# A helical minibinder against a Hymenobacter phosphohydrolase

The starting design was a helical minibinder of 93 residues, modelled against a metal-dependent HD superfamily phosphohydrolase from Hymenobacter. Every structure and binding outcome described here came from prediction, and none was measured.

Target sequence: MVTTTTLAARWQRLTTPILSDKALQSATYKQLEAAYGGSDRHYHALPHIRALLDAVEHHGVLVQDREVVELAIWFHDVVYSPRRSDNETRSAAQALEFLQYTNLSVARQQRVAFLIERTQDHTQPQPADPDLHFFLDADLQILGATESDYWQYARQVRQEYRLIPDFLYRRGRRQVLEKLLNTPLLYHTAAFRDRLAAPPRRNLQAELKAWANGGV

Starting design: MISLRELYRRWRETEYLNKQFEKLMEEFVEKYGNLEPKELLEKFKEVFLKNKDKLDWEAQAQYFIFFHDFFIENGIDKKEIDEVYKEIDKEYD

Co-folded model of the target and the binder:
Amino acid sequence: MVTTTTLAARWQRLTTPILSDKALQSATYKQLEAAYGGSDRHYHALPHIRALLDAVEHHGVLVQDREVVELAIWFHDVVYSPRRSDNETRSAAQALEFLQYTNLSVARQQRVAFLIERTQDHTQPQPADPDLHFFLDADLQILGATESDYWQYARQVRQEYRLIPDFLYRRGRRQVLEKLLNTPLLYHTAAFRDRLAAPPRRNLQAELKAWANGGV
Amino acid sequence: MISLRELYRRWRETEYLNKQFEKLMEEFVEKYGNLEPKELLEKFKEVFLKNKDKLDWEAQAQYFIFFHDFFIENGIDKKEIDEVYKEIDKEYD
């Protein structure tokens, strides 16, 4: 009987061709698993990583450098703290620390770091870069999910920020939601626009309305 | 139990600090680092409200997380902390 592919098996498949050091391969997986499995991780956890890797499986023909994109997926939220604005820079640095031991060229290592760092602000102007477009769209695919899945995500993010009082969280969350709503082309690729279960603007507006209606 | 100075020292050594938060905490610790935890509840509120317009959201977040940790480590009742949060919310805008 063939079982579904585990995240560990997906990591091994990805990294075996680029890394001969099996101890480092295994240790790095354990570090990633520990980071994404931390007690403070609710949305930015292993299911998020799995969802992005699944998007690569479903749309692989759109991805030009699959190894680079998958490495970026694995590392992009490895550092995640509600009290920092540089999570993406730190996540990229952790990726580079691992990648220096692989057979990837320096240019491809820098591509991984670049992709990760661009997740700091999905709404900024982006270069005409198909793998970047795919990666950023995959990272935002939850915005176009069913209402039920979207609200689970929203509650999970709230829980990650649980030490922030409601009035302060509301202010920060409204800023994020408004910025996303004001972005004319939120998804760069037709593949993601065509697959959405719900319009992302509907989900975003519903959450923004909920904060306004709470009288907060 | 932990002193305000010691918790702040640990954060400086182990955490990324927002520059606005760091500047505020250097002054806070200098002025109020010897106060009892219960006295610091009122100062926490007063200092925040006086300075909030100089703090971006990240700095405000670090301020609340830092003091939450401090108050919990020093045995301040969670309900008492929540009452201070309500007072801040009422006066924020």

The binder spanned two patches of the target: a largely polar loop from S81 to D86, and a mostly hydrophobic surface from Y161 to Q175. Binder residues W11, E15, Y16, E58 and Q62 met the loop. Helix 4 laid W57, Q60 and F64 on the hydrophobic surface, with I65 reaching both patches. Helix 5 covered target P165 and F167, and the terminal D93 formed a salt bridge with target R171. Below, residues belong to the binder unless marked as the target's.

## Contacts across the two patches

With E15→R, the binder was predicted to bind less readily than the starting design, which was retained. Glutamate had formed a salt bridge with target R83, whereas arginine put a positive charge beside it. Exchanging attraction for repulsion probably accounted for the decline.

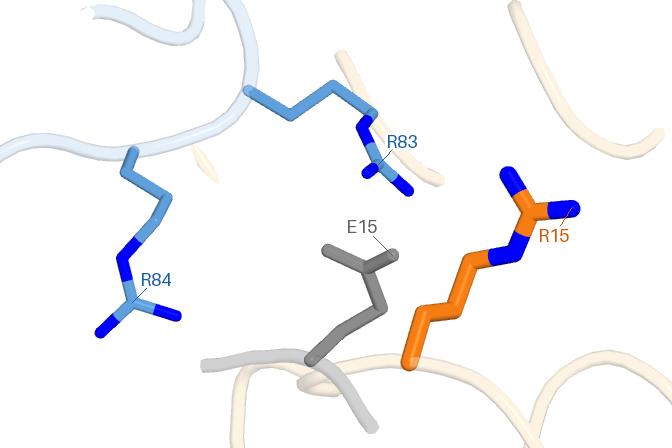
E15→R beside target R83 and R84, with the old side chain in gray, the new one in orange and target residues in blue. Only one of the repeated predictions is pictured each time, with dashes for its possible hydrogen bonds; some don't hold up in repeat predictions, and the text doesn't count them.

The A61→M variant seemed, by computation, to bind about as strongly as the start and was not kept. Alanine in helix 4 had only grazed target I164 and L168, while methionine reached target P82, R83, Y161 and I164. W57 lost its own contact with target I164, which may have offset the added packing.

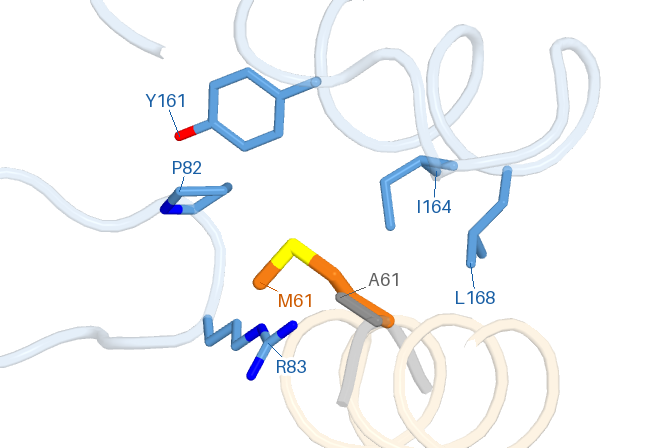
A61→M with target P82, R83, Y161, I164 and L168.

Predicted binding after W11→A, A61→V and F64→Y together was worse than that of the start, and all were discarded. Alanine gave up the tryptophan's contact with target R83, valine met target I164 as I65 left it, and tyrosine added target L168 to the ring's existing partners. No single mutation could be assigned the loss.

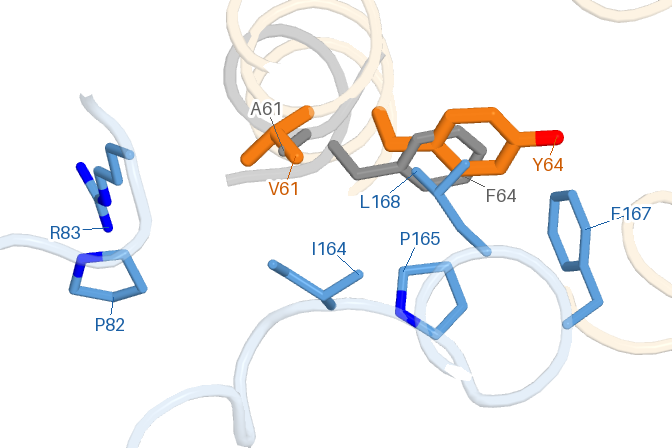
F64→Y and A61→V near target I164, P165, F167 and L168.

The Y85→D variant was expected to leave the binder better able to bind, and it became the best design so far. Tyrosine in helix 5 had rested on target P165, whereas aspartate lay against target F167. H68 now covered target P165, and D89 gained a salt bridge with target R171. The smaller residue may have let its neighbours settle more favorably.

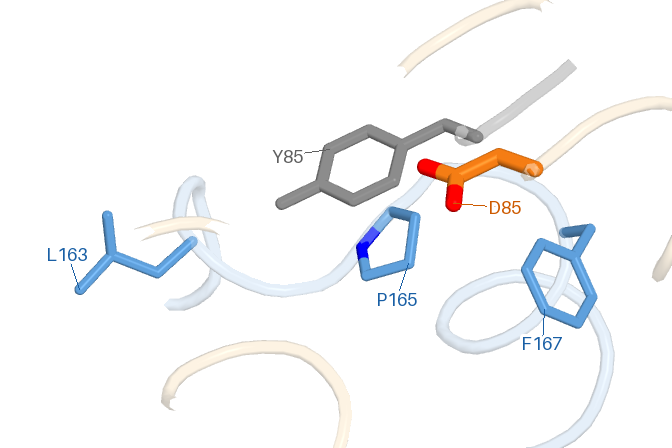
Y85→D with target L163, P165 and F167.

With Y16→G added, the binder was predicted to bind more readily again, and this mutation was carried forward alongside D85. Tyrosine had leaned on target R84, but glycine used its backbone to hydrogen-bond with target S85, including a main-chain pairing. Its flexibility and lack of a side chain plausibly allowed the two loops to approach.

The surrounding contacts shifted too. A61, Q62 and I65 gained packing against target I164, R83 and P82, respectively, while E58 lost contact with target R84 and the backbone of target S85. E15 gave up its salt bridge with target R83.

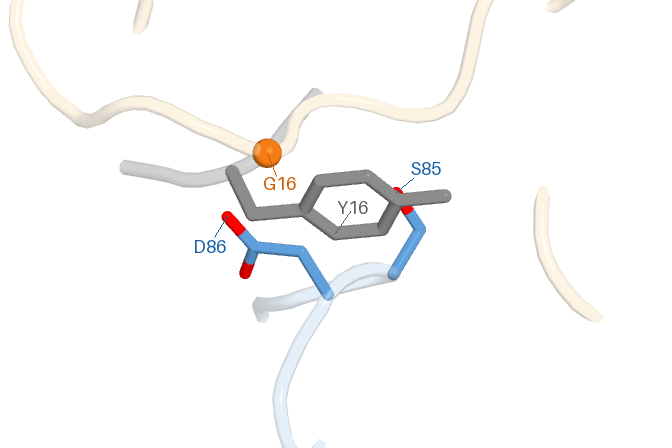
Y16→G near target S85 and D86, with the old binder laid onto the new pose.

## The faces of helices 4 and 5

In the model, the Q60→F variant appeared to bind far less strongly than the best design so far, and it was dropped. Both side chains lay on target L168, but with phenylalanine present, W57 and A61 lost contact with target I164. The rigid ring may have disturbed the seating of helix 4, although the contacts did not explain so large a decline.

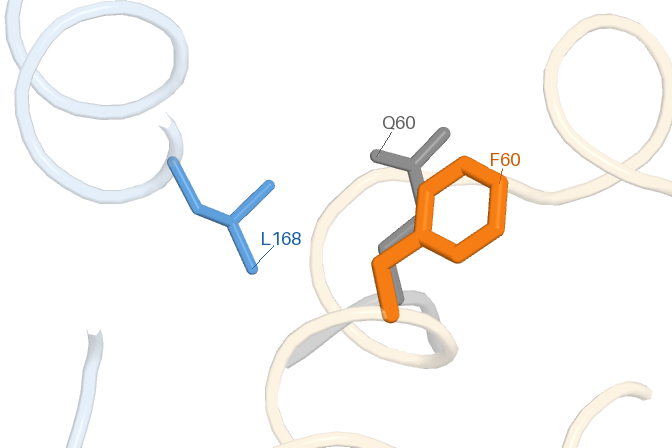
Q60→F beside target L168.

Computed binding after I88→M was on par with that of the best design so far, so isoleucine stayed. Methionine made no lasting contact in place of the packing on target F167, while the backbone of L17 gained a hydrogen bond to target S85. The lost contact was apparently minor or compensated.

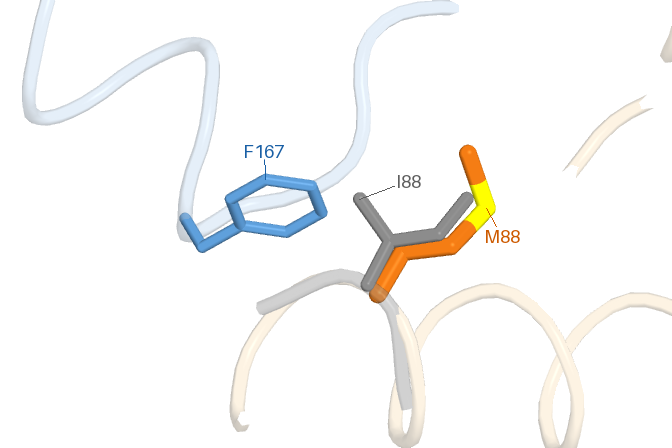
I88→M with target F167.

The Q62→R variant was predicted to leave the binder less able to bind and was set aside. Arginine preserved the hydrogen bond to the backbone of target R83 but no longer packed against that residue, and G16 lost its main-chain pairing with target S85. A long, positive side chain may have fitted poorly against a loop already rich in arginine.

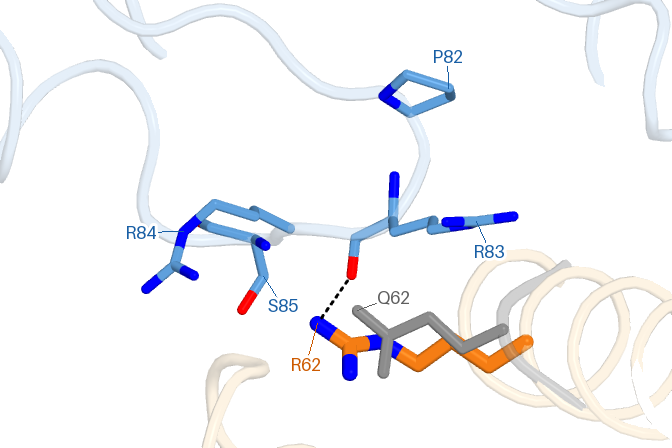
Q62→R with target P82, R83, R84 and S85.

Carrying Q62→N, the binder was also expected to bind less readily, and glutamine remained. The shorter amide kept both kinds of contact with target R83. However, E58 replaced G16 in hydrogen-bonding to target S85, and D69 lost a salt bridge with target R83. Both replacements of Q62 thus broke the G16 main-chain pairing, suggesting that glutamine held the loops at a suitable spacing.

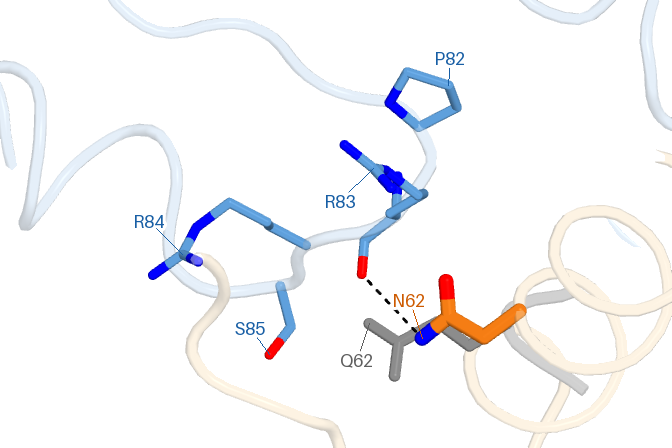
Q62→N with the target loop from P82 to S85.

The D89→F variant seemed in the prediction to bind less strongly than the best design so far and was not adopted. Phenylalanine still touched target F167 but could not form the salt bridge with target R171. Aromatic packing apparently did not repay the loss of the charge pair.

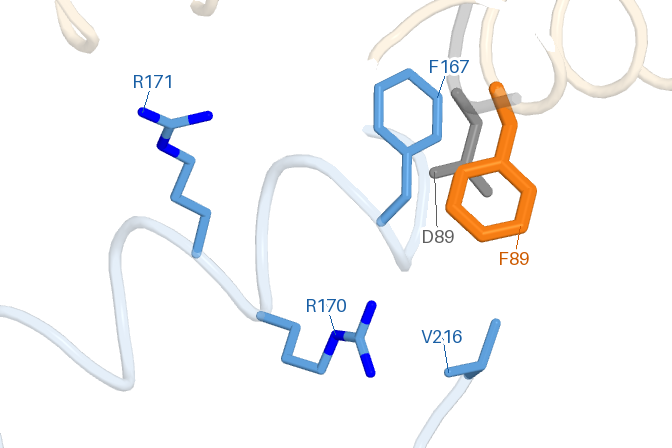
D89→F with target F167, R170, R171 and V216.

Modelled binding after D89→L was likewise worse, leaving aspartate in place. Leucine kept the contact with target F167 and lost the salt bridge, while Y92 gained a hydrogen bond to target R171 and I88 came away from target F167. Together, the two hydrophobic replacements pointed to a preference for negative charge here.

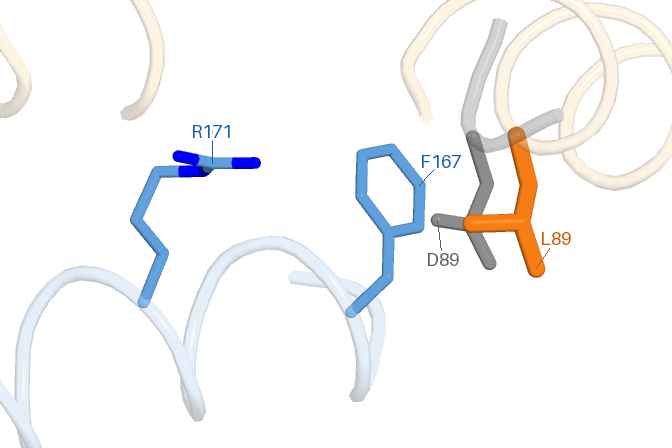
D89→L with target F167 and R171.

## The loop after helix 1 and the packing of helix 4

With E15→M, the binder was predicted to bind as before, and the mutation was not kept. In the best design so far, E15 formed a salt bridge with target R90 and a hydrogen bond from its backbone to target R84. Methionine traded these for packing on target R83, which Q62 relinquished, in what looked like an even exchange.

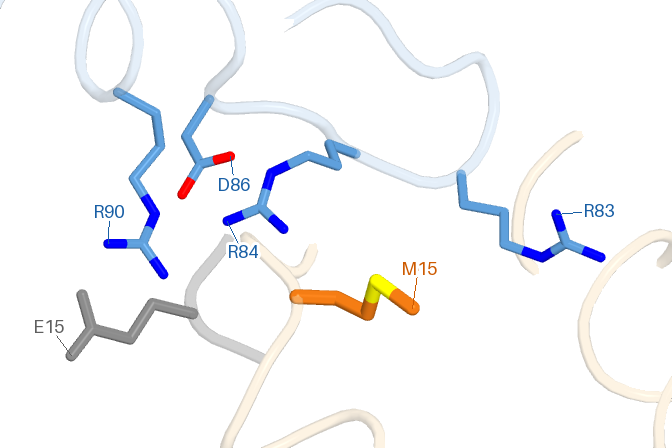
E15→M with target R83, R84, D86 and R90.

The E15→R variant, now made alongside G16 and D85, was computed to bind about as strongly as the best design so far and was not retained. Arginine lost the salt bridge with target R90 but kept the backbone hydrogen bond to target R84. The same mutation had been unfavorable in the starting design, probably because its charge then lay close to target R83.

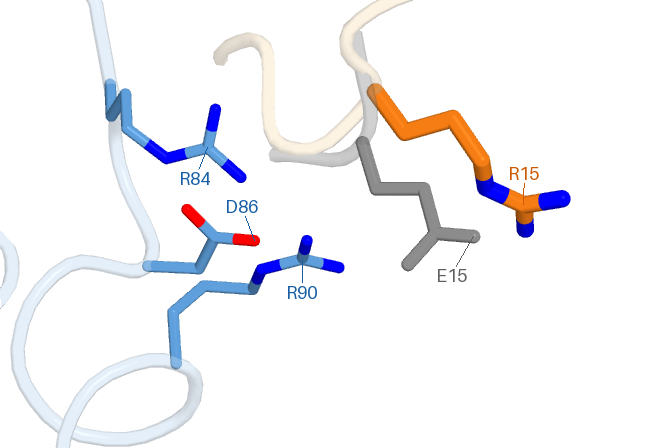
E15→R with target R84, D86 and R90.

Predicted binding after W57→L was worse than that of the best design so far, so tryptophan stayed. Its broad ring had touched target Y161, I164, L168, R171 and G172 and donated a hydrogen bond to the backbone of target L168. Leucine, smaller and without a side-chain donor, reached only target Q175. Hydrophobicity alone seemed insufficient here.

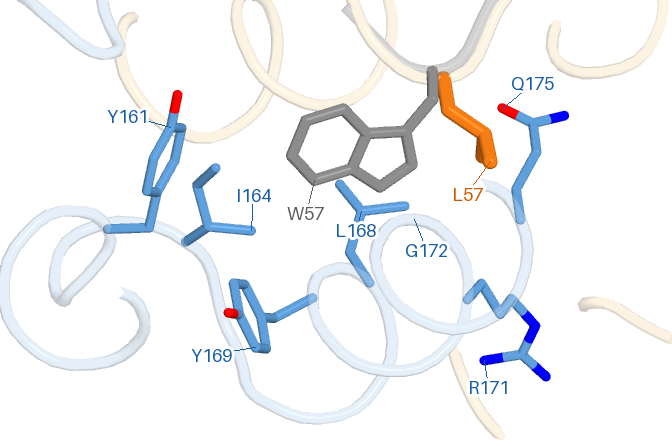
W57→L with target Y161, I164, L168, R171, G172 and Q175.

The variant combining E15→P, D69→E and D85→L was expected to leave the binder just as able to bind, and it was not carried forward. Proline only brushed target R84, D86 and R90, while E69 preserved the salt bridge with target R83. Leucine lay on target P165, as D85 did by this stage. New contacts from W11, L17 and E58 to the target loop may have balanced the losses, which included a G16 hydrogen bond to target S85 and W57 packing on target I164.

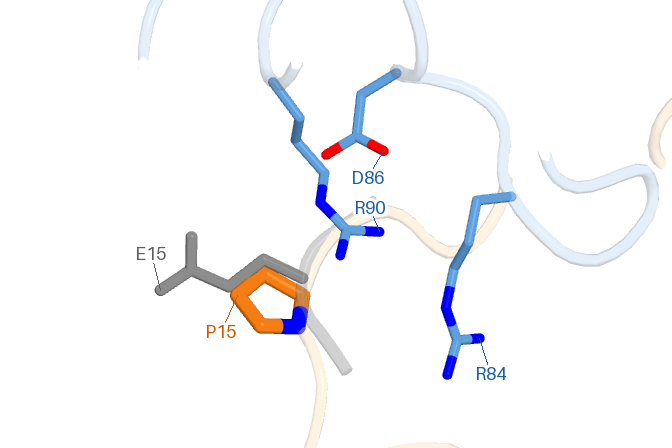
E15→P with target R84, D86 and R90.

With E13→K, E15→Y and I65→L, the binder was predicted to bind more readily, and all three entered the best design so far. Position 13 made no persistent target contact before or after. Tyrosine replaced the glutamate's polar interactions with packing on target R83 and R84, and leucine kept the isoleucine's partners, target P82, R83, L163 and I164. W57 and A61 lost packing on target I164, as did Q62 on target R83. Aromatic rings often lie favorably against arginine, but the gain could not be attributed to any one mutation.

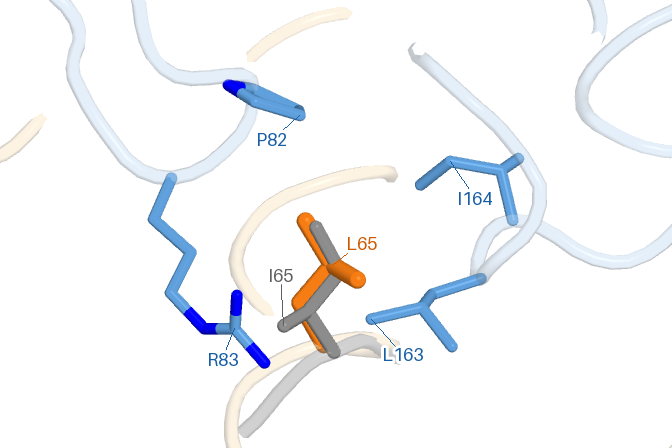
I65→L with target P82, R83, L163 and I164.

The T14→K variant appeared in the model to bind about as strongly as the best design so far, and threonine was retained. Either residue hydrogen-bonded to target R84 through its own backbone, which probably explained why the side chain mattered little.

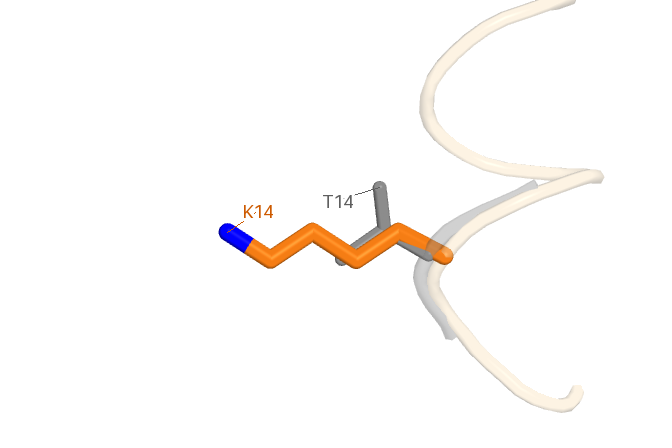
T14→K, with no target residue close enough to be drawn.

Computed binding after W11→N, F64→Y and H68→M was on par with that of the best design so far, and none was adopted. Asparagine lost the contact with target R83, tyrosine kept the phenylalanine's partners, and position 68 shifted from target P165 to target L163. G16 lost a hydrogen bond to target S85, but E58 and Q62 gained bonds to it and Q62 again packed against target R83, perhaps compensating.

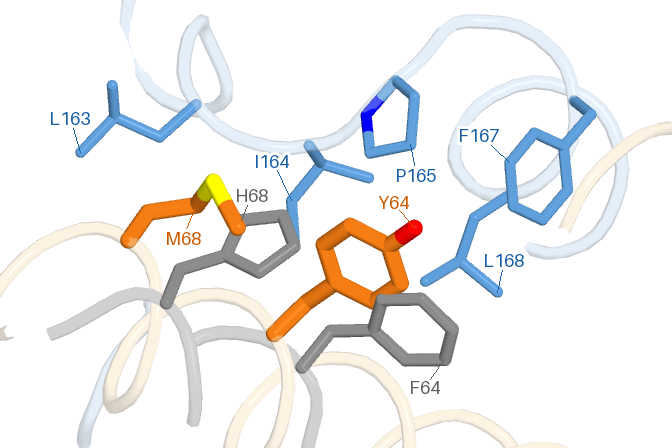
F64→Y and H68→M with target L163, I164, P165, F167 and L168.

## The interface as a whole

The best design overall carried E13→K, E15→Y, Y16→G, I65→L and Y85→D. It was predicted to bind far better than the start, with a confidently modelled interface.

Final design: MISLRELYRRWRKTYGLNKQFEKLMEEFVEKYGNLEPKELLEKFKEVFLKNKDKLDWEAQAQYFLFFHDFFIENGIDKKEIDEVDKEIDKEYD

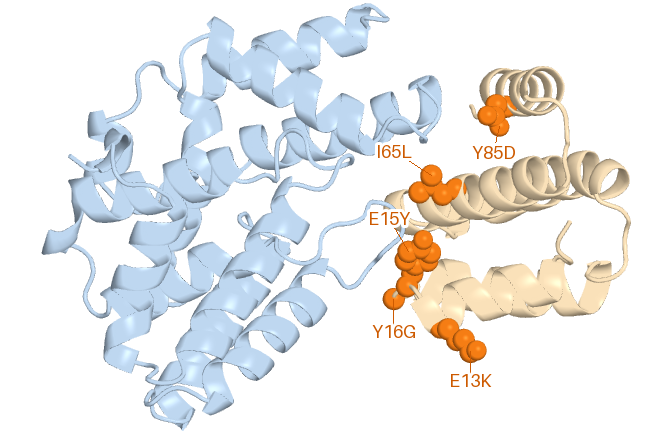
The final complex, with the target in pale blue, the binder in pale orange and side chains that differ from the start as orange spheres.

On the hydrophobic patch, the predictions favored tryptophan at 57, with its broad packing and hydrogen bond. It was accompanied by aromatic rings at 64 and 92 against target F167 and a branched aliphatic residue at 65 joining the patches. Aspartate was preferred to tyrosine at 85 and to hydrophobic residues at 89, although in the final model the salt bridge to target R171 came from D93 and no longer from D89.

At the polar loop, the predictions favored glycine at 16 for main-chain pairing with target S85 and glutamine at 62 for the backbone of target R83, whose charge was met by an acidic residue at 69. Position 15 was tolerant once G16 was present, and tyrosine there belonged to a favorable combination. The changes to avoid were leucine at 57, arginine or asparagine at 62, a positive charge close to target R83 and, above all, phenylalanine at 60.